# Antibody Fv variants against LSm6

The binder, an antibody Fv, covers a patch of β-strands, their connecting loops and a neighbouring helix on the eukaryotic U6 snRNA-associated Sm-like protein LSm6. This surface mixes aromatic and aliphatic side chains with charged ones.

Target sequence: MSLRKQTPSDFLKQIGRPVVVKLNSGVDYRGVLACLDGYMNIALEQTEEYVNGQLKNKYGDAFIRGNNVLYISTQKRRM

Starting design: VH: EVQLVESGGGLVQPGGSLRLSCAASGFTLDYTIINWVRQAPGKGLEWVGEIINLRHSPTTHYAESVKGRFTISRDDSKNSLYLQMNSLKTEDTAVYYCARENLRSYDDSDPDDGKDPWGQGTTVTVSS VL: DIVMTQTPLSLSVTPGQPASISCKSSQSLLSLGQKNALNWVLQKPGQSPQRLIYEASKRDSGVPDRFSGSGSGTDFTLKISRVEAEDVGVYYCMQSYTVLTFGQGTKLEIK

In silico complex, binder last:
Amino acid sequence: MSLRKQTPSDFLKQIGRPVVVKLNSGVDYRGVLACLDGYMNIALEQTEEYVNGQLKNKYGDAFIRGNNVLYISTQKRRM
Amino acid sequence: EVQLVESGGGLVQPGGSLRLSCAASGFTLDYTIINWVRQAPGKGLEWVGEIINLRHSPTTHYAESVKGRFTISRDDSKNSLYLQMNSLKTEDTAVYYCARENLRSYDDSDPDDGKDPWGQGTTVTVSS
Amino acid sequence: DIVMTQTPLSLSVTPGQPASISCKSSQSLLSLGQKNALNWVLQKPGQSPQRLIYEASKRDSGVPDRFSGSGSGTDFTLKISRVEAEDVGVYYCMQSYTVLTFGQGTKLEIK
Repeated sequence: MSLRKQTPSDFLKQIGRPVVVKLNSGVDYRGVLACLDGYMNIALEQTEEYVNGQLKNKYGDAFIRGNNVLYISTQKRRM
Repeated sequence: EVQLVESGGGLVQPGGSLRLSCAASGFTLDYTIINWVRQAPGKGLEWVGEIINLRHSPTTHYAESVKGRFTISRDDSKNSLYLQMNSLKTEDTAVYYCARENLRSYDDSDPDDGKDPWGQGTTVTVSS
Repeated sequence: DIVMTQTPLSLSVTPGQPASISCKSSQSLLSLGQKNALNWVLQKPGQSPQRLIYEASKRDSGVPDRFSGSGSGTDFTLKISRVEAEDVGVYYCMQSYTVLTFGQGTKLEIK
């Protein structure tokens, strides 16, 4: 399934809400979206790093440069 | 008005230290990127380093030519940043500028229209 | 590191004539948000640098409309439709895709 293009405006209403940021490397960052800019540079809070579905690190604040971002997801995950 | 002002430049001998300041006014530092950029006499612009101002844990990165010798730090009580320069070399002689990139509150209509200032610069001379 | 290459390195232009400066990056500057992280900065004689153009084509506040930026990905152009005496200085392209890197600069002079 191809991803549709995302723009920063798609996520303005998601500031303060949980997101998953998938990087081009395949790493997932899950956290609370704190801000983003027009280049899709992203600041997260309460951030967790996942590799192959496995939690690898927990951070407080994280900054992800937009050039490394593949996509952002806001889908809820039920436990 | 959004403004950056550098200070603290001067004459210093090789091997010495100097601390530059970058004072911000008209905005708070949270969720900004502040870059230090220098210009040697008669030369072009060269990136020195950045501080990415997250709410709790700012992150810094440096050009290879200054890594280990220069440190960027933040003082929220003065809404200011510092560039601590140690083990100075003659090739560090330059005008030093700070420049802002704004991360917050992107808006498709007009998110960054001239609110990313450069300071006026402060001169560092490293010579015997 | 993203390498920025400007051509030409100097221009000498009769007042009222157009000028064009090319900037090429070693990798694409097109972000996920479909914005090019390419800026044009002017340093007039004796002054600090000032940004003219951001997102490859958007003019900063107060920049005359005779300045225009274009391009996408790796190839970018700054054009001045009619050069005036106040346009003298050194023009730098600057990528802000990851950290900052600069072209060599293009010195614009009036002949």

All structures are computed, and the effect of each edit is inferred from the predicted interface rather than measured. Numbering is sequential along each chain. Binder residues carry the prefix VH or VL, and unprefixed residues belong to the target.

At the start, VH lies over the strands bearing A34, E45, D61 and F63, while VL covers Y39, M40 and their neighbours. Each design is built on and compared with the reference, meaning the best design so far.

## VH Y31→V

The edit VH Y31→V, in CDR-H1, is predicted to be harmful. The tyrosine rests against A34, C35 and A43 and hydrogen bonds to E45, whereas the valine design cannot be placed reliably on the target. Valine has no hydroxyl and is probably too short to cover this patch.

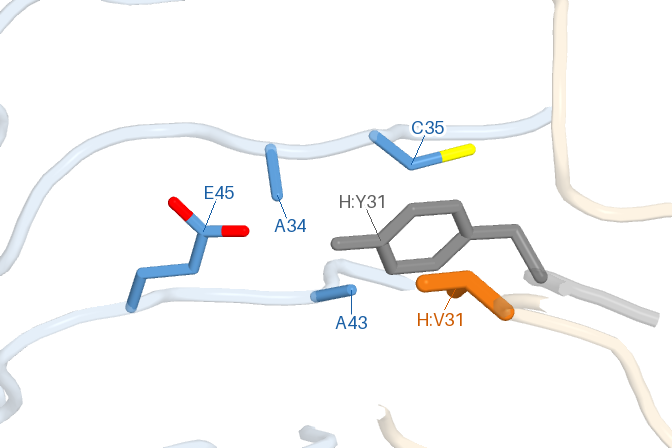
VH Y31→V beside A34, C35, A43 and E45, with the old side chain in gray, the new one in orange and target residues in blue. Only one of the repeated predictions is pictured each time, with dashes for its possible hydrogen bonds; the discussion ignores those that don't recur across predictions.

## VL K35→W

With VL K35→W in CDR-L1, the modelled interface deteriorates. The lysine lies against Y39, and the tryptophan design yields no dependable pose. A rigid indole may fit poorly where a slender, flexible chain is accommodated.

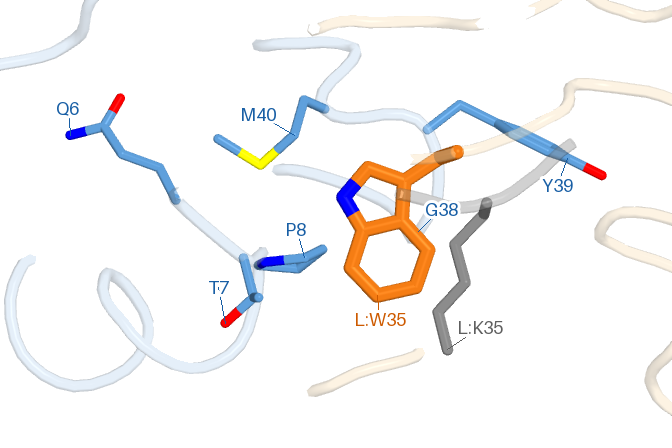
VL K35→W among Q6, T7, P8, G38, Y39 and M40.

## VL S96→L

The design carrying VL S96→L comes out far ahead in the prediction and becomes the reference. Serine at this CDR-L3 position only grazes Y39, while leucine packs against it. The added nonpolar surface plausibly completes a pocket around the ring, which several other VL residues already border.

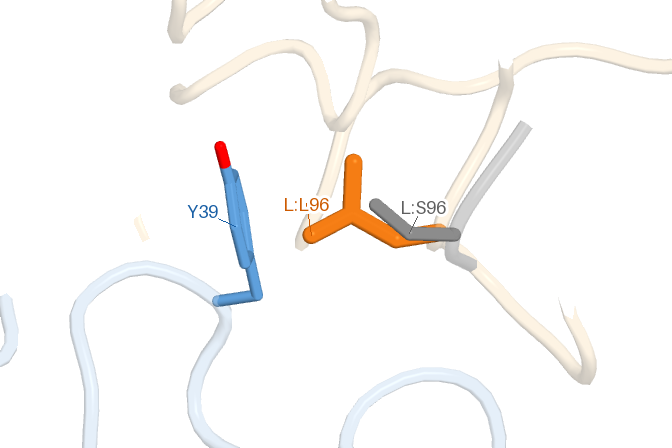
VL S96→L next to Y39.

## VL L96→F

Predicted binding is weaker after VL L96→F, so leucine stays. Phenylalanine still meets Y39, but VL E55 loses Y39 and VH L103 loses its packing against D37, although VH Y106 gains L12. Taken with serine and leucine, this suggests a space suited to a medium-sized hydrophobic side chain.

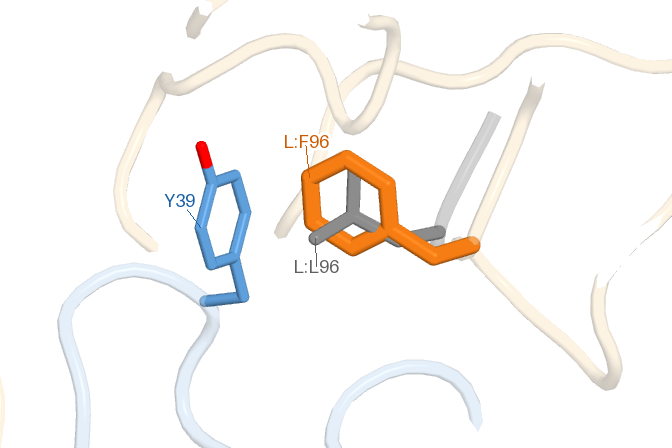
VL L96→F next to Y39.

## VH S105→Y

The modelled interface improves with VH S105→Y, and this CDR-H3 edit is carried forward. Serine only skims L12, I15, C35 and L36. Tyrosine lies against P8, D37 and G38, and its backbone hydrogen bonds to that of L36. In exchange, VH Y106 gives up P8 and G38, and VH D107 gives up L12. Combining ring packing and a main-chain bond in one residue may anchor the loop better.

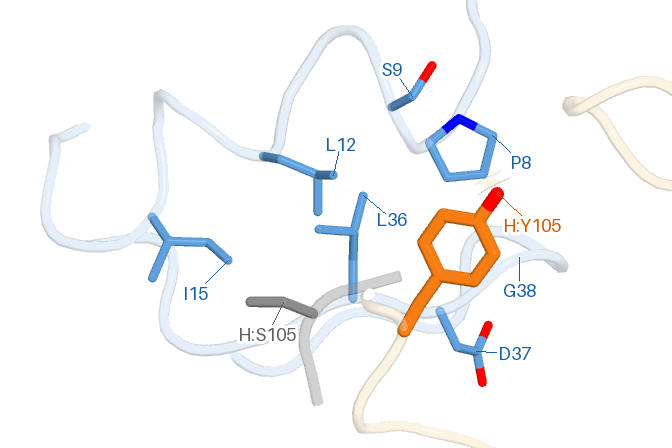
VH S105→Y near P8, L12, L36, D37 and G38.

## VH I52→M

For VH I52→M, in CDR-H2, the predicted effect is strongly negative. Both side chains contact F63, and the design even adds packing between VH L103 and C35 and a backbone hydrogen bond from VL T98 to R65. The contacts do not explain the loss, though the stiffer, β-branched shape of isoleucine may matter.

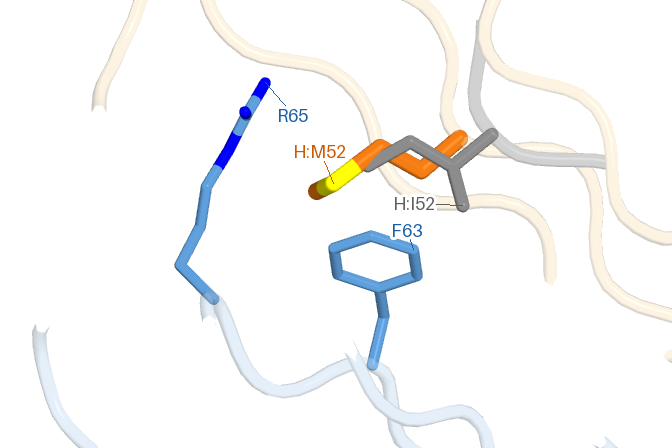
VH I52→M with F63 and R65.

## VH P58→S / VH E101→Q

Together, VH P58→S / VH E101→Q are predicted to be helpful, and both enter the reference. Neither proline nor serine at VH 58, in CDR-H2, keeps a steady contact with the target. In CDR-H3, VH E101 also has none, while the glutamine lightly touches D37 and N41. Elsewhere, VL K35 gains P8 and VH I33 loses its packing against F63. Removing a negative charge near D37 could help, as could freeing the backbone from proline, but neither edit is tested alone.

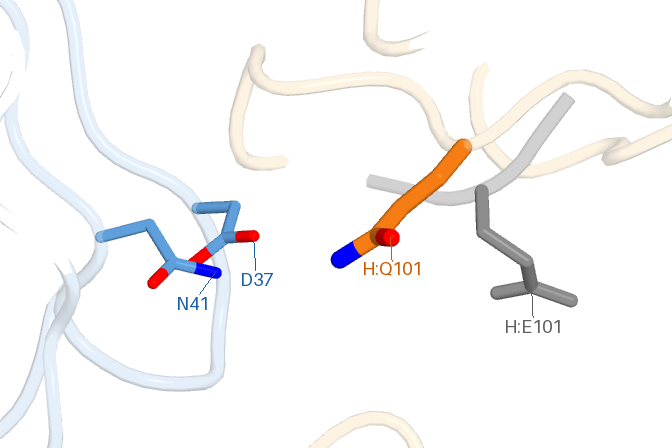
VH E101→Q with D37 and N41.

## VH I33→F

VH I33→F leaves predicted binding about the same and is not retained. In the reference, this CDR-H1 isoleucine just brushes F63 and R65, whereas phenylalanine sits against N41 and F63. VH L103 gains packing with D37 and N41 but loses its main-chain hydrogen bond to D37, so the changes may cancel.

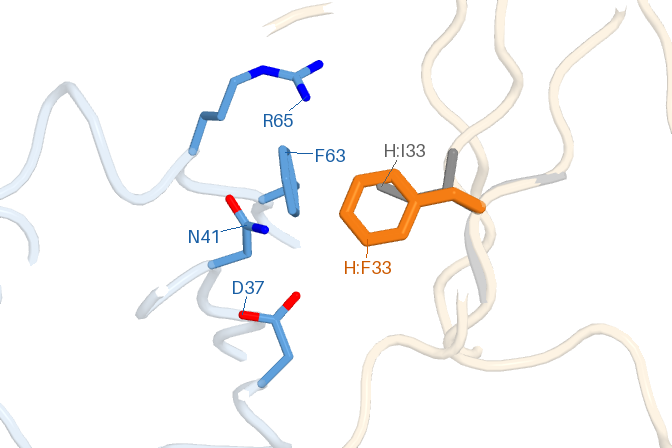
VH I33→F among D37, N41, F63 and R65.

## VH R104→W / VL A37→D

The design with VH R104→W / VL A37→D falls far behind in the prediction. In the reference, VH R104 makes marginal contact with L36 and D37, and VL A37 sits against Y39. The edited Fv has no reliable placement. A carboxylate in the Y39 pocket could be costly, and so could extra bulk in CDR-H3, but the two effects cannot be separated.

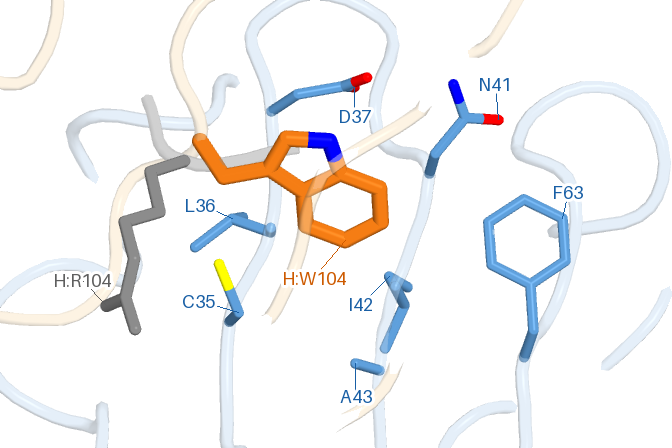
VH R104→W near C35, L36, D37, N41 and F63.

## VL Q34→G

The edit VL Q34→G is predicted to be harmless, and the reference stands. The CDR-L1 glutamine lies along K5, which glycine scarcely reaches, and VL K35 also loses P8. These contacts near the target's N-terminus appear to contribute little.

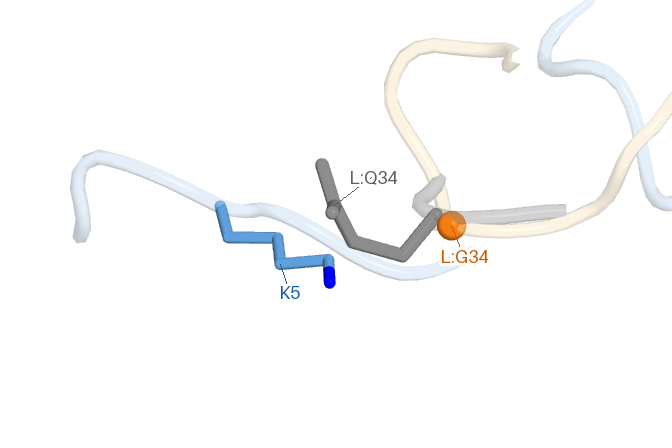
VL Q34→G beside K5.

## VH L103→E

VH L103→E weakens predicted binding. The CDR-H3 leucine rests on F63 and shares a main-chain hydrogen bond with D37, while glutamate only grazes L36, D37 and G38. Hydrogen bonds from VH H56 and VH S57 to D61 are also lost, although VH I33 regains F63. An acid probably suits neither the nonpolar ring of F63 nor the like charge of D37.

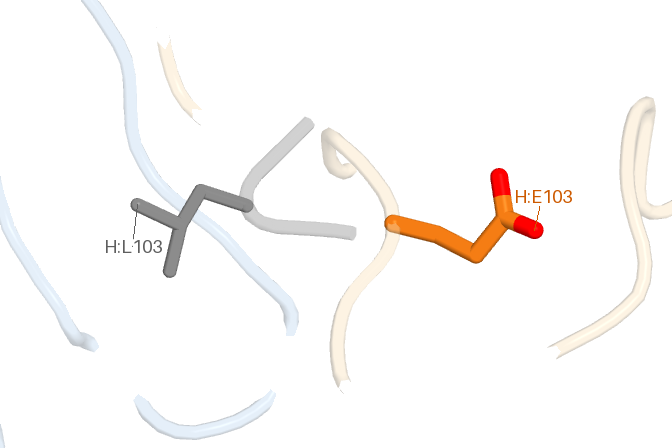
VH L103→E, with the old binder superposed on the new pose and no target residue near enough to be drawn.

## VH R55→N / VL K35→E

The predicted effect of VH R55→N / VL K35→E is negative. VH R55 forms a salt bridge with E45 and a backbone hydrogen bond to D61, and asparagine keeps only faint contact with either. VL K35 covers P8, G38 and Y39, of which glutamate retains Y39. VH H56 loses packing and a hydrogen bond at D61, while VH S57 gains a hydrogen bond there and VH I33 regains F63. Both edits remove positive charge near an acidic surface, a plausible cause that cannot be assigned to one of them.

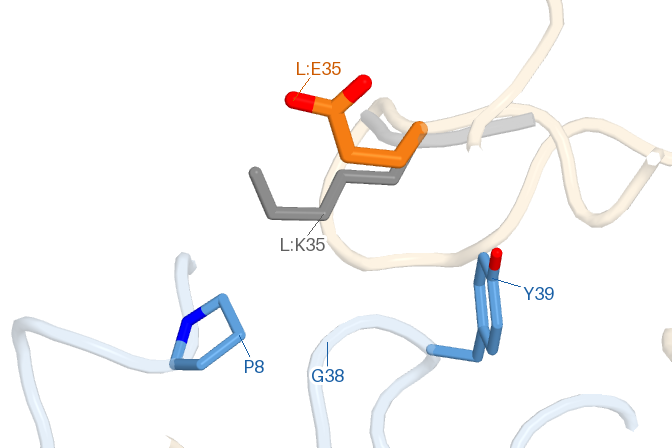
VL K35→E with P8, G38 and Y39.

## VL Q34→E

With VL Q34→E, the design comes out level in the prediction and is not carried forward. Glutamate lies against K5 as glutamine does, and no salt bridge appears despite the opposite charges. As with glycine, the position seems tolerant.

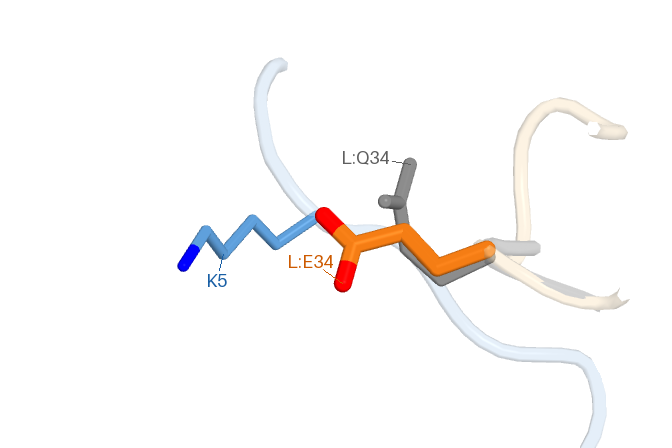
VL Q34→E beside K5.

## VL A37→F

The modelled interface deteriorates with VL A37→F in CDR-L1. Phenylalanine keeps the alanine's contact with Y39 and adds G66. VL L32 gains L70, VH I33 regains F63, and VL N39 hydrogen bonds to the target's Y39. However, VL S31 loses Y39, VL L32 loses M40 and VL K35 loses P8. The large ring probably distorts the fit of the loop around Y39.

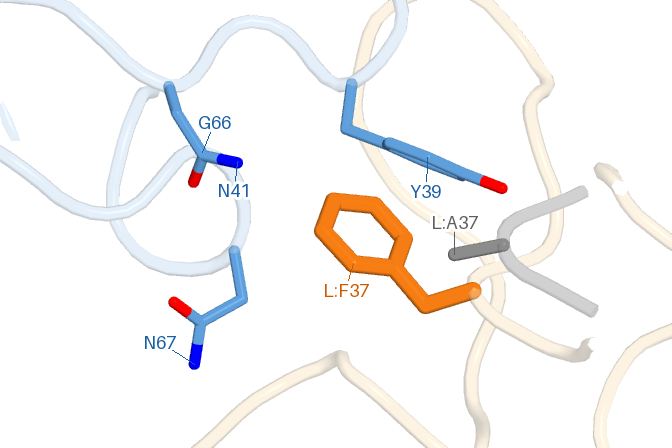
VL A37→F among Y39, N41, G66 and N67.

## VL L32→W

Predicted binding is essentially unchanged by VL L32→W, and leucine is kept. This CDR-L1 residue contacts M40 and V69, and tryptophan extends the footprint to Q6, L70 and Y71. Covering more surface brings no evident benefit here.

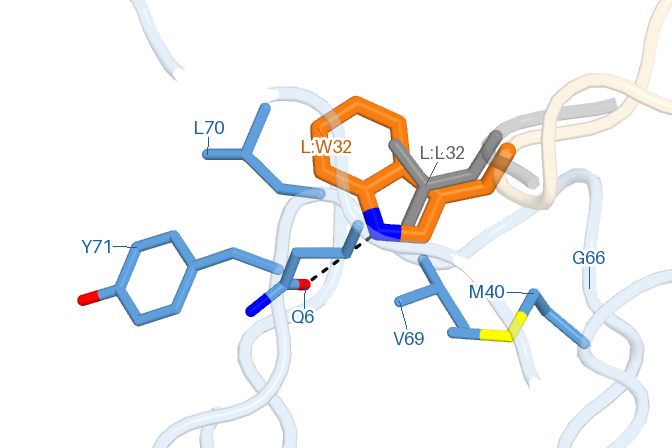
VL L32→W over Q6, M40, V69, L70 and Y71.

## VL L32→G

VL L32→G is predicted to be neutral, leaving the reference in place. Packing against M40 and V69 disappears, and VL K35 loses P8 and G38. Instead, the glycine backbone and VL S31 each hydrogen bond to the backbone of Y39, which may compensate. With tryptophan also tolerated, side-chain size seems to matter little at this position.

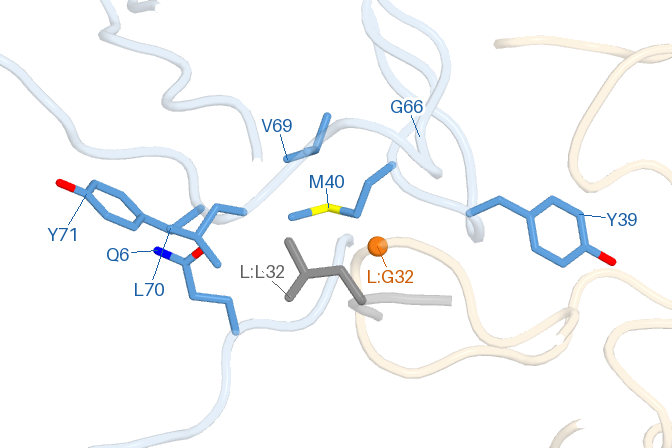
VL L32→G near Y39, M40, V69, L70 and Y71.

## The final design and what the target favors

The best design carries VL S96→L / VH S105→Y / VH P58→S / VH E101→Q. It comes out far ahead of the start in the prediction, and its interface is modelled with confidence.

Final design: VH: EVQLVESGGGLVQPGGSLRLSCAASGFTLDYTIINWVRQAPGKGLEWVGEIINLRHSSTTHYAESVKGRFTISRDDSKNSLYLQMNSLKTEDTAVYYCARQNLRYYDDSDPDDGKDPWGQGTTVTVSS VL: DIVMTQTPLSLSVTPGQPASISCKSSQSLLSLGQKNALNWVLQKPGQSPQRLIYEASKRDSGVPDRFSGSGSGTDFTLKISRVEAEDVGVYYCMQLYTVLTFGQGTKLEIK

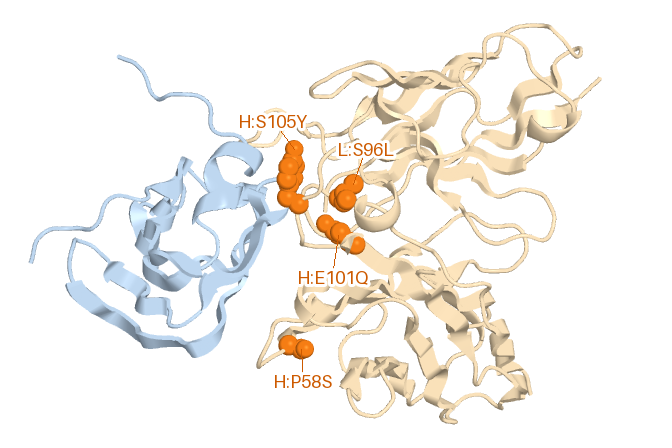
The final complex, with the target in pale blue, the binder in pale orange and the side chains that differ from the start as orange spheres.

The predictions favor a close-fitting pocket around Y39, with leucine at VL 96, a small residue at VL 37 and lysine at VL 35. Over F63 they favor branched aliphatic side chains at VH 52 and VH 103. Tyrosines suit the flanking patches, with VH 31 over A34, C35 and A43, and VH 105 over P8, L12, D37 and G38.

The favored design also keeps salt bridges from VH R55 to E45 and from VH E50 to R65, CDR-H2 hydrogen bonds to D61, and CDR-H3 main-chain bonds to L36 and D37. VH S58 and VH Q101 are supported only as a pair. VL 32, VL 34 and VH 33 tolerate the replacements tried.

The predictions disfavor aromatic bulk at VL 35, VL 37 and VL 96, valine at VH 31 and especially methionine at VH 52. They also argue against an acid at VH 103 and, less certainly because those edits come paired, against acids beside Y39 or loss of the arginine facing E45.